The target is an EF-hand domain-containing protein, or possibly one domain of it, from the leafhopper subfamily Cicadellinae. Its site is mostly helical, with a few loop residues, and the binder is a nanobody. All structures and outcomes here are model predictions, so experiments might show something different.

Target sequence: MSCAPANLDRPSLTDVNLENLFVAMSKGGDSKADGRTMNQQVAEQWLTKAQVIDKTISQADVSNAFKKTGKSAVNFTDFVKILSDLAGSKKADLHGIKEKLLKVPAP

Starting nanobody: QVQLVESGGRLVQTGGSLRLSCAASGDTLSLLNMGWFRQAPGKEREFVAAIISVSGRTYYADSVAGRFTISRDNAKNTVALQMNSLKPEDTAIYYCAAQSFSGSGRGYDYWGQGTQVTVSS

Backbone model:
């Protein structure tokens, strides 16, 4: 019988911290940027630094997930959907992906 | 630097309501989000609510969801926490917190001094 906390992927603090970091990464040190959307290049750099892009989740997997959005830049909701799709298609742990991303310091 | 000042904490009865306010001053253009944490005696500080400056998205701890509402007045650089249906378990020092643009990415860089909320039975 598993007694693991059922709400780990729902904790509002994890997603708060992830959105905070998303905004910081999206601005990239540019005080004029609004931080609402992240272009694909920045997202791929983050995923690479976090070691989310690896032998299991390839650069091509990420590029294809971005193409599905039909957008040149994604908001936070779209970004999380991309992470969810990658986790599902590669049988990876979404919470683990979020935790890896959170370990990368903001620029 | 940013300074945060909380106000509004007081003694209220179970089932009552209370509105906390947090005023930010200083280099407030550098702030990404503001939020509320609380700490009861003998317990670790816990997350209560946050609002993200650029998206307006709000987040709540499960223990307060549906009872508390966080809001922001961008013109005044203030954040409010409306607390309804208060319970004795809500008794704590409530801290306003803010994350700056240049922070660590791991949490909140600025903290207020706290305001005491006491909910009597």
């Amino acid at each position: 019988m598993s007694c693991a906390p059922a709400n780990l992927d729902r904790p509002s603090l994890t997603d708060v911290n992830l959105e905070n970091l998303f905004v910081a990464m999206s601005k990239g040190g540019d005080s004029k940027a609004d931080g609402r959307t992240m272009n694909q290049q920045v997202a791929e750099q983050w995923l690479t630094k976090a070691q989310v892009i690896d032998k299991t989740i390839s650069q091509a997997d990420v590029s294809n997930a971005f193409k599905k959005t039909g957008k040149s830049a994604v908001n936070f909701t779209d970004f999380v959907k991309i992470l969810s799709d990658l986790a599902g298609s590669k049988k990876a742990d979404l919470h683990g992906i979020k935790e890896k991303l959170l370990k990368v310091p903001a620029p | 630097q940013v300074q945060l000042v909380e106000s509004g904490g007081r003694l209220v009865q179970t089932g009552g309501s209370l509105r906390l306010s947090c005023a930010a001053s200083g280099d407030t253009l550098s702030l990404l989000n503001m939020g509320w944490f609380r700490q009861a005696p003998g317990k670790e500080r816990e997350f209560v609510a946050a609002i993200i400056s650029v998206s307006g998205r709000t987040y709540y701890a499960d223990s307060v969801a549906g009872r508390f509402t966080i809001s922001r007045d961008n013109a005044k650089n203030t954040v409010a926490l409306q607390m309804n249906s208060l319970k004795p378990e809500d008794t704590a020092i409530y801290y306003c917190a803010a994350q700056s643009f240049s922070g660590s990415g791991r949490g909140y860089d600025y903290w207020g001094q706290g305001t005491q909320v006491t909910v009597s039975s």

Numbering is sequential along each chain and follows no antibody scheme. Each trial makes substitutions in the incumbent, the best nanobody so far, and is compared with it.

Problem: In the nanobody's CDR2, V54 packs against target V23 and makes a backbone hydrogen bond to target R36. Y59 lies against target D15 and V16 and hydrogen-bonds to target E19. Tag the prediction for V54->E with Y59->P: better, worse or tie.

Solution: Far worse. No reliable binding pose emerges. A charge replaces a hydrophobic contact, and proline cannot supply tyrosine's hydrogen bond; either might be responsible.

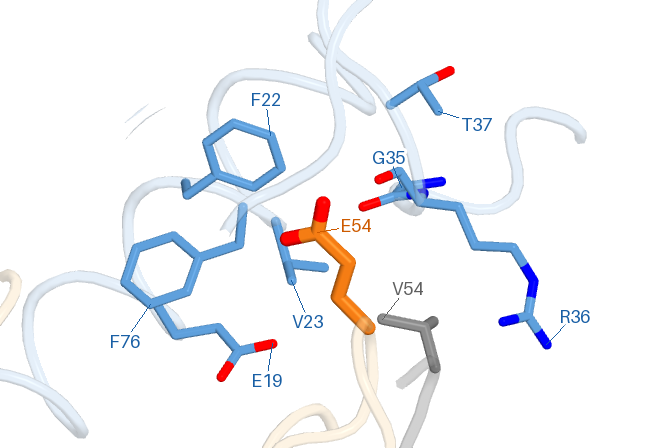
V54->E overlaid on the incumbent's pose near target E19, V23 and R36, with the old side chain gray, the new one orange and the target blue. The close-ups each come from a single predicted structure, whose polar contacts are dashed; the text counts only contacts that most of the models share.

Problem: Y59->D replaces the same tyrosine, while F101->L changes a CDR3 ring that touches target K27 and G29. Is predicted binding worse or better?

Solution: Far worse, with no dependable pose. Aspartate may be repelled by target D15 and E19, though the leucine could also contribute.

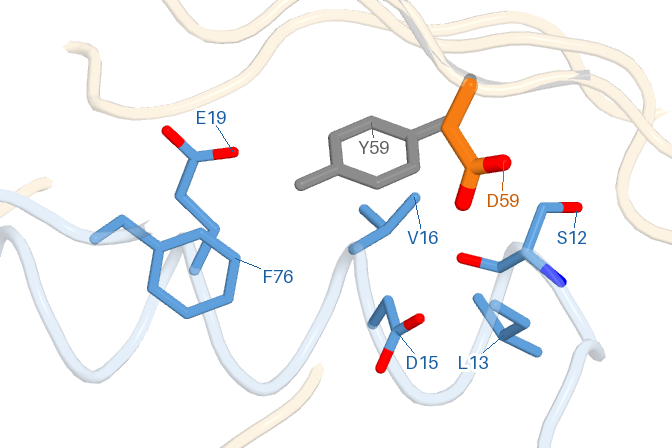
Y59->D overlaid on the incumbent's pose near target D15, V16 and E19.

Problem: L31->N in CDR1 and G103->Q in CDR3 replace residues with no stable target contact. Is modelled binding preserved, improved or reduced?

Solution: Improved, and this variant becomes the incumbent. Neither new residue holds a steady contact, but nanobody F101 gains target V23 and leaves target G29. The loops may settle differently, though neither substitution can be credited alone.

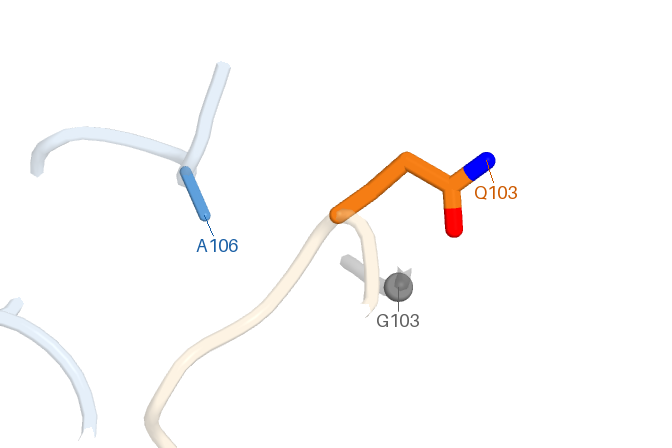
G103->Q beside target A106.

Problem: I52 in CDR2 rests on target V16 and E19, both also touched by nanobody Y59. Tag the prediction for I52->Y with Y59->K: better, worse or tie.

Solution: Far worse. The binder's placement becomes uncertain. Lysine might seem suited to this acidic patch, but it gives up the ring's packing, and the added bulk at 52 may crowd the helix.

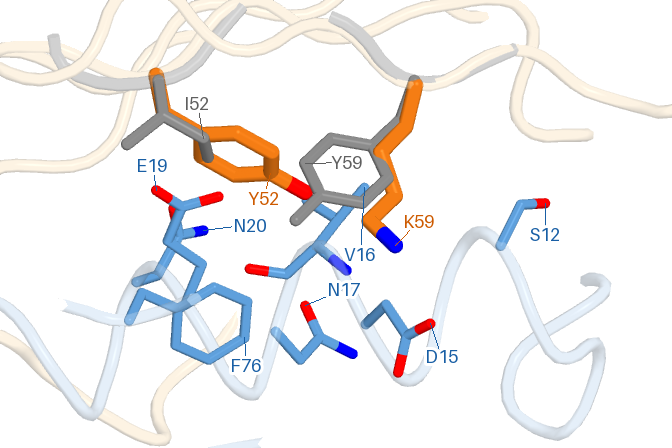
Y59->K and I52->Y overlaid on the incumbent's pose near target D15, V16 and E19.

Problem: Y59->L changes the residue on target D15, V16 and E19, and S104->D changes a CDR3 serine that grazes target A106. Is computed binding worse or better?

Solution: Far worse, without a trustworthy pose. Leucine is hydrophobic but cannot hydrogen-bond to target E19, which may matter, as may the added charge at 104.

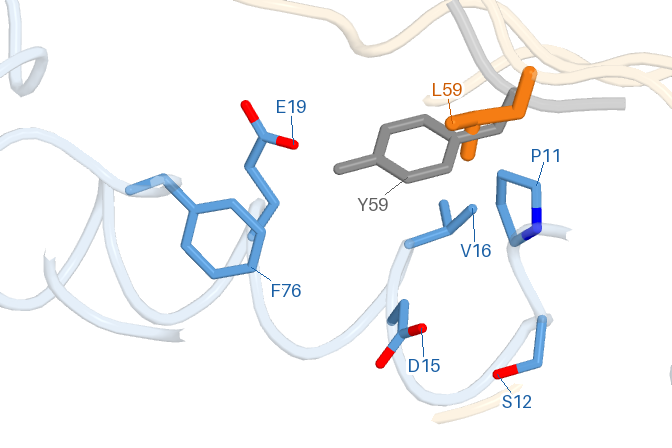
Y59->L beside target D15, V16 and E19.

Problem: Nanobody F101 now sits against target V23. Is predicted binding preserved, improved or reduced following F101->R?

Solution: Reduced. The arginine lands near the likewise positive target K27. Repulsion and lost hydrophobic packing probably both count.

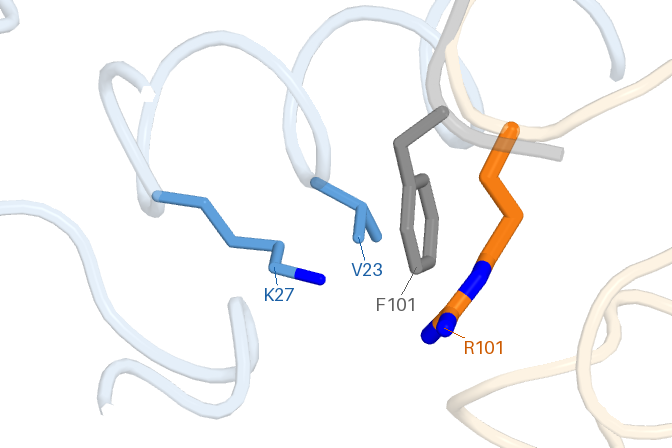
F101->R beside target V23 and K27.

Problem: S53 in CDR2 has no lasting contact with the target. Tag the prediction for S53->G: better, worse or tie.

Solution: Far worse. Glycine makes no steady contact either, and nanobody D62 newly touches target R10. These contacts do not explain the drop; a flexible glycine may loosen the loop that positions nanobody I52, V54 and S55.

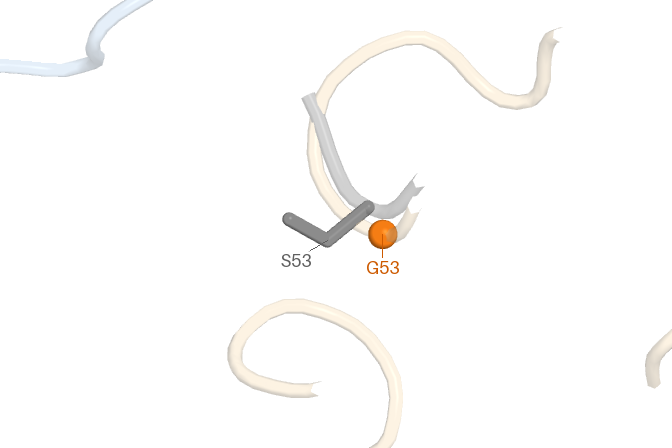
S53->G, with no target residue close enough to be drawn.

Problem: A50 in CDR2 packs against target V16. Is modelled binding worse or better with A50->P?

Solution: Worse. Proline still touches target V16, so the cost may lie within the nanobody, where its ring restricts the backbone and removes an amide hydrogen.

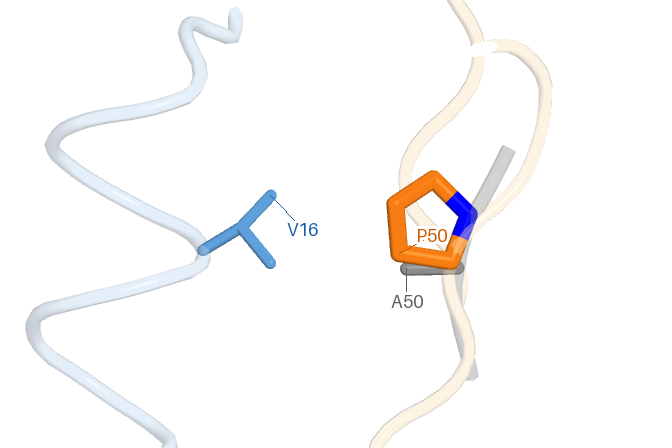
A50->P beside target V16.

Problem: R106 in CDR3 makes no consistent target contact. Is computed binding preserved, improved or reduced following R106->L?

Solution: Reduced, although the leucine now packs against target L102. A new hydrophobic contact does not guarantee a gain.

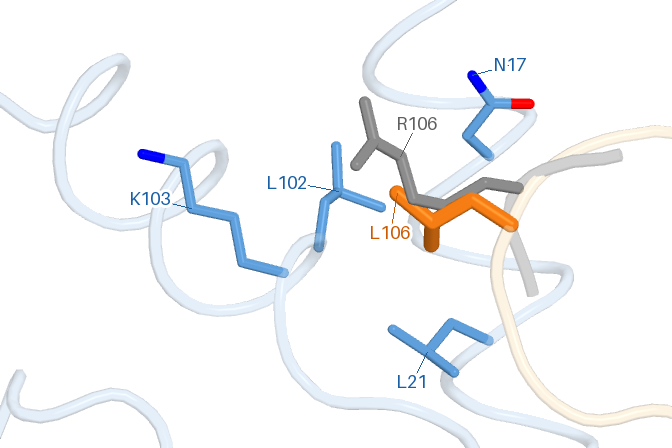
R106->L near target N17, L21, L102 and K103.

Problem: R106->F puts an aromatic ring in place of that same arginine. Tag the prediction: better, worse or tie.

Solution: Worse. Phenylalanine also reaches target L102. The contacts explain neither result at 106, but both suggest that arginine's charge or flexibility is worth more than this packing.

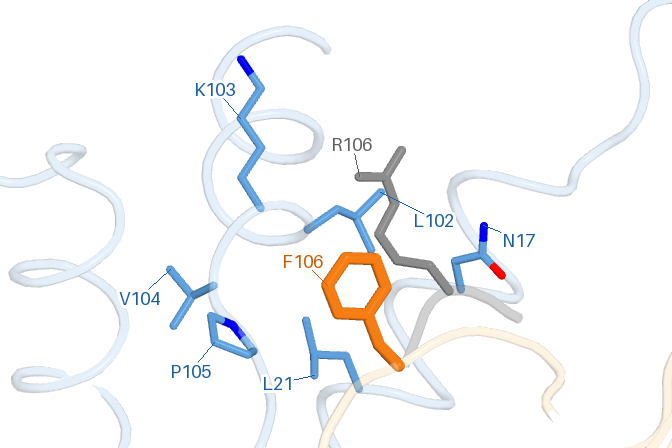
R106->F near target L21, L102, K103 and P105.

Problem: Y108 in CDR3 only brushes target V16. Is predicted binding worse or better with Y108->F?

Solution: Far better, and the substitution joins the incumbent. The ring now packs against target V16, probably because shedding the hydroxyl lets it settle on a nonpolar surface. Nanobody N33 and R57 lose their packing against target N20 and E19, respectively, but keep their polar bonds.

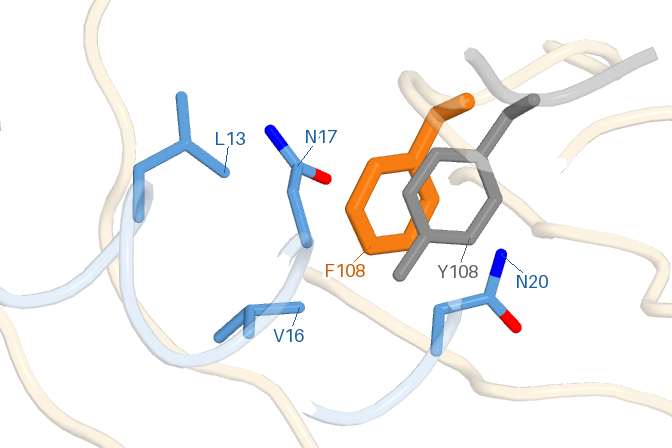
Y108->F near target L13, V16, N17 and N20.

Problem: Q99 in CDR3 hydrogen-bonds to target N17 and leans on target N20. Is modelled binding preserved, improved or reduced following Q99->E?

Solution: Greatly reduced, with no convincing pose. Glutamate has nearly the same shape, so the likely cause is trading a neutral hydrogen-bond donor for a charge beside an acidic helix.

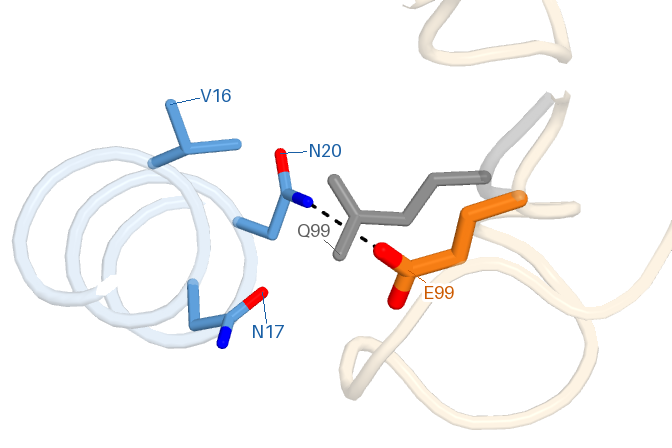
Q99->E near target V16, N17 and N20.

Problem: In CDR2, S55 hydrogen-bonds to target E19, while R57 forms a salt bridge with it and hydrogen-bonds to target T77. Tag the prediction for S55->E with R57->Y: better, worse or tie.

Solution: Far worse. No pose can be trusted. Together the substitutions remove a positive partner of target E19 and bring a negative one close, a plausible reason for the loss.

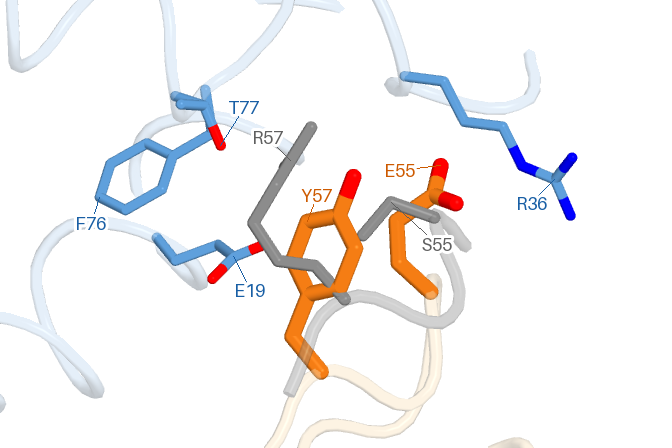
R57->Y and S55->E near target E19, R36, F76 and T77.

Problem: Q99->I replaces the partner of target N17 and N20, and F101->G removes the ring on target V23. Is computed binding worse or better?

Solution: Far worse. Isoleucine only skims target N20, and glycine makes faint contact with target N20 and A24. Nanobody R57 regains packing on target E19, but this apparently cannot offset losing both a hydrogen bond and the ring.

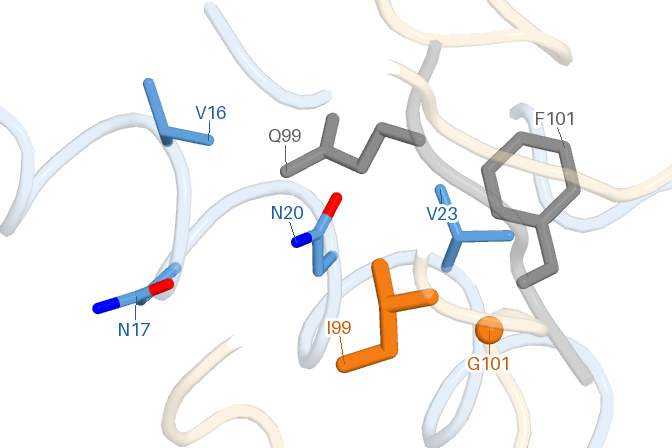
F101->G and Q99->I near target N17, N20 and V23.

Problem: N33 in CDR1 hydrogen-bonds to target N20, and G105 in CDR3 lightly touches target N17, N20 and L21. Is predicted binding preserved, improved or reduced following N33->D with G105->L?

Solution: Reduced. Aspartate keeps the hydrogen bond, while leucine just grazes target L102. The new charge or a lack of room at 105 could be the cause.

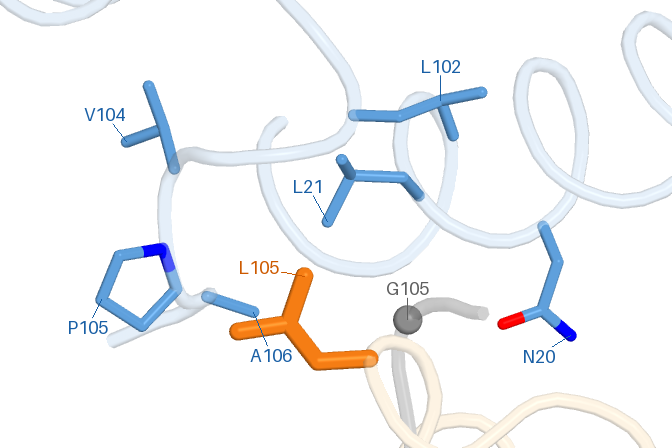
G105->L near target N20, L21 and L102.

Problem: Y59->L alters the contact with target D15, V16 and E19, and G105->M enlarges the glycine beside target N17, N20 and L21. Tag the prediction: better, worse or tie.

Solution: Far worse, with no well-defined pose. Every variant lacking Y59 shares this fate, which suggests the tyrosine matters, although each carries a second substitution.

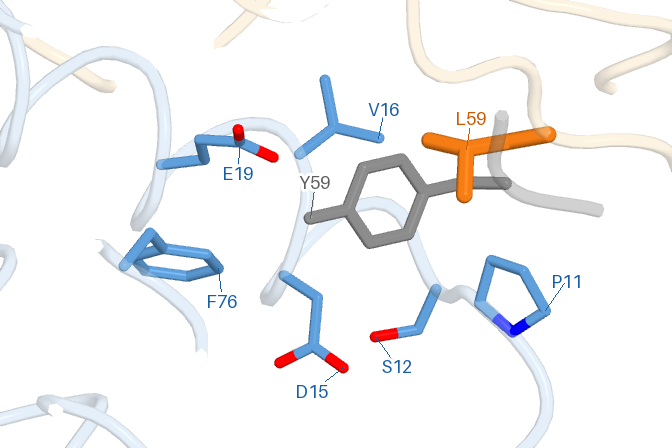
Y59->L near target S12, D15, V16 and E19.

The best design overall carries L31->N, G103->Q and Y108->F. It is predicted to bind far better than the start, with a confidently modelled interface.

Final nanobody: QVQLVESGGRLVQTGGSLRLSCAASGDTLSNLNMGWFRQAPGKEREFVAAIISVSGRTYYADSVAGRFTISRDNAKNTVALQMNSLKPEDTAIYYCAAQSFSQSGRGFDYWGQGTQVTVSS

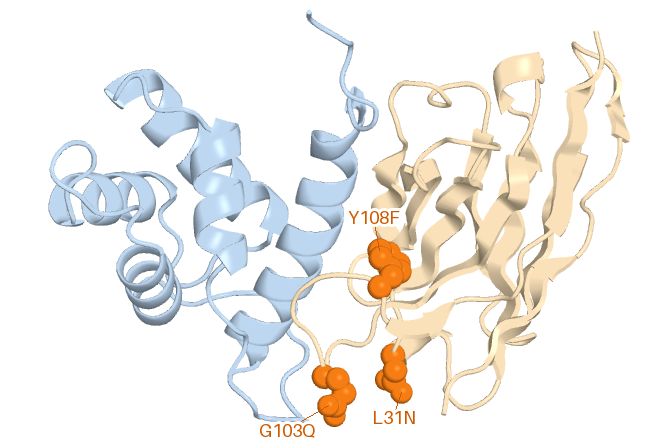
The whole final complex, with the target pale blue, the nanobody pale orange and the side chains that differ from the start as orange spheres.

The predictions favor a binder that covers the target helix's nonpolar patches and pairs with the polar residues between them. Target L13 and V16 take hydrophobic partners: nanobody F37 on the first, A50 and F108 on the second, and F47 on both. At 108, phenylalanine is clearly preferred to tyrosine. Target V23 is covered by nanobody V54 and F101.

Target E19 appears to want hydrogen-bond donors and a positive charge, supplied by nanobody S55, R57 and Y59, though none was changed alone. Target N17 and N20 pair with the neutral amides of nanobody Q99 and N33.

The predictions also favor keeping nanobody A50, S53 and R106, the last of which rests against target L102 in the final complex. They argue against acidic side chains facing this helix, a positive charge near target K27, proline at 50, glycine at 53, leucine or phenylalanine at 106 and, less certainly, bulk at 105.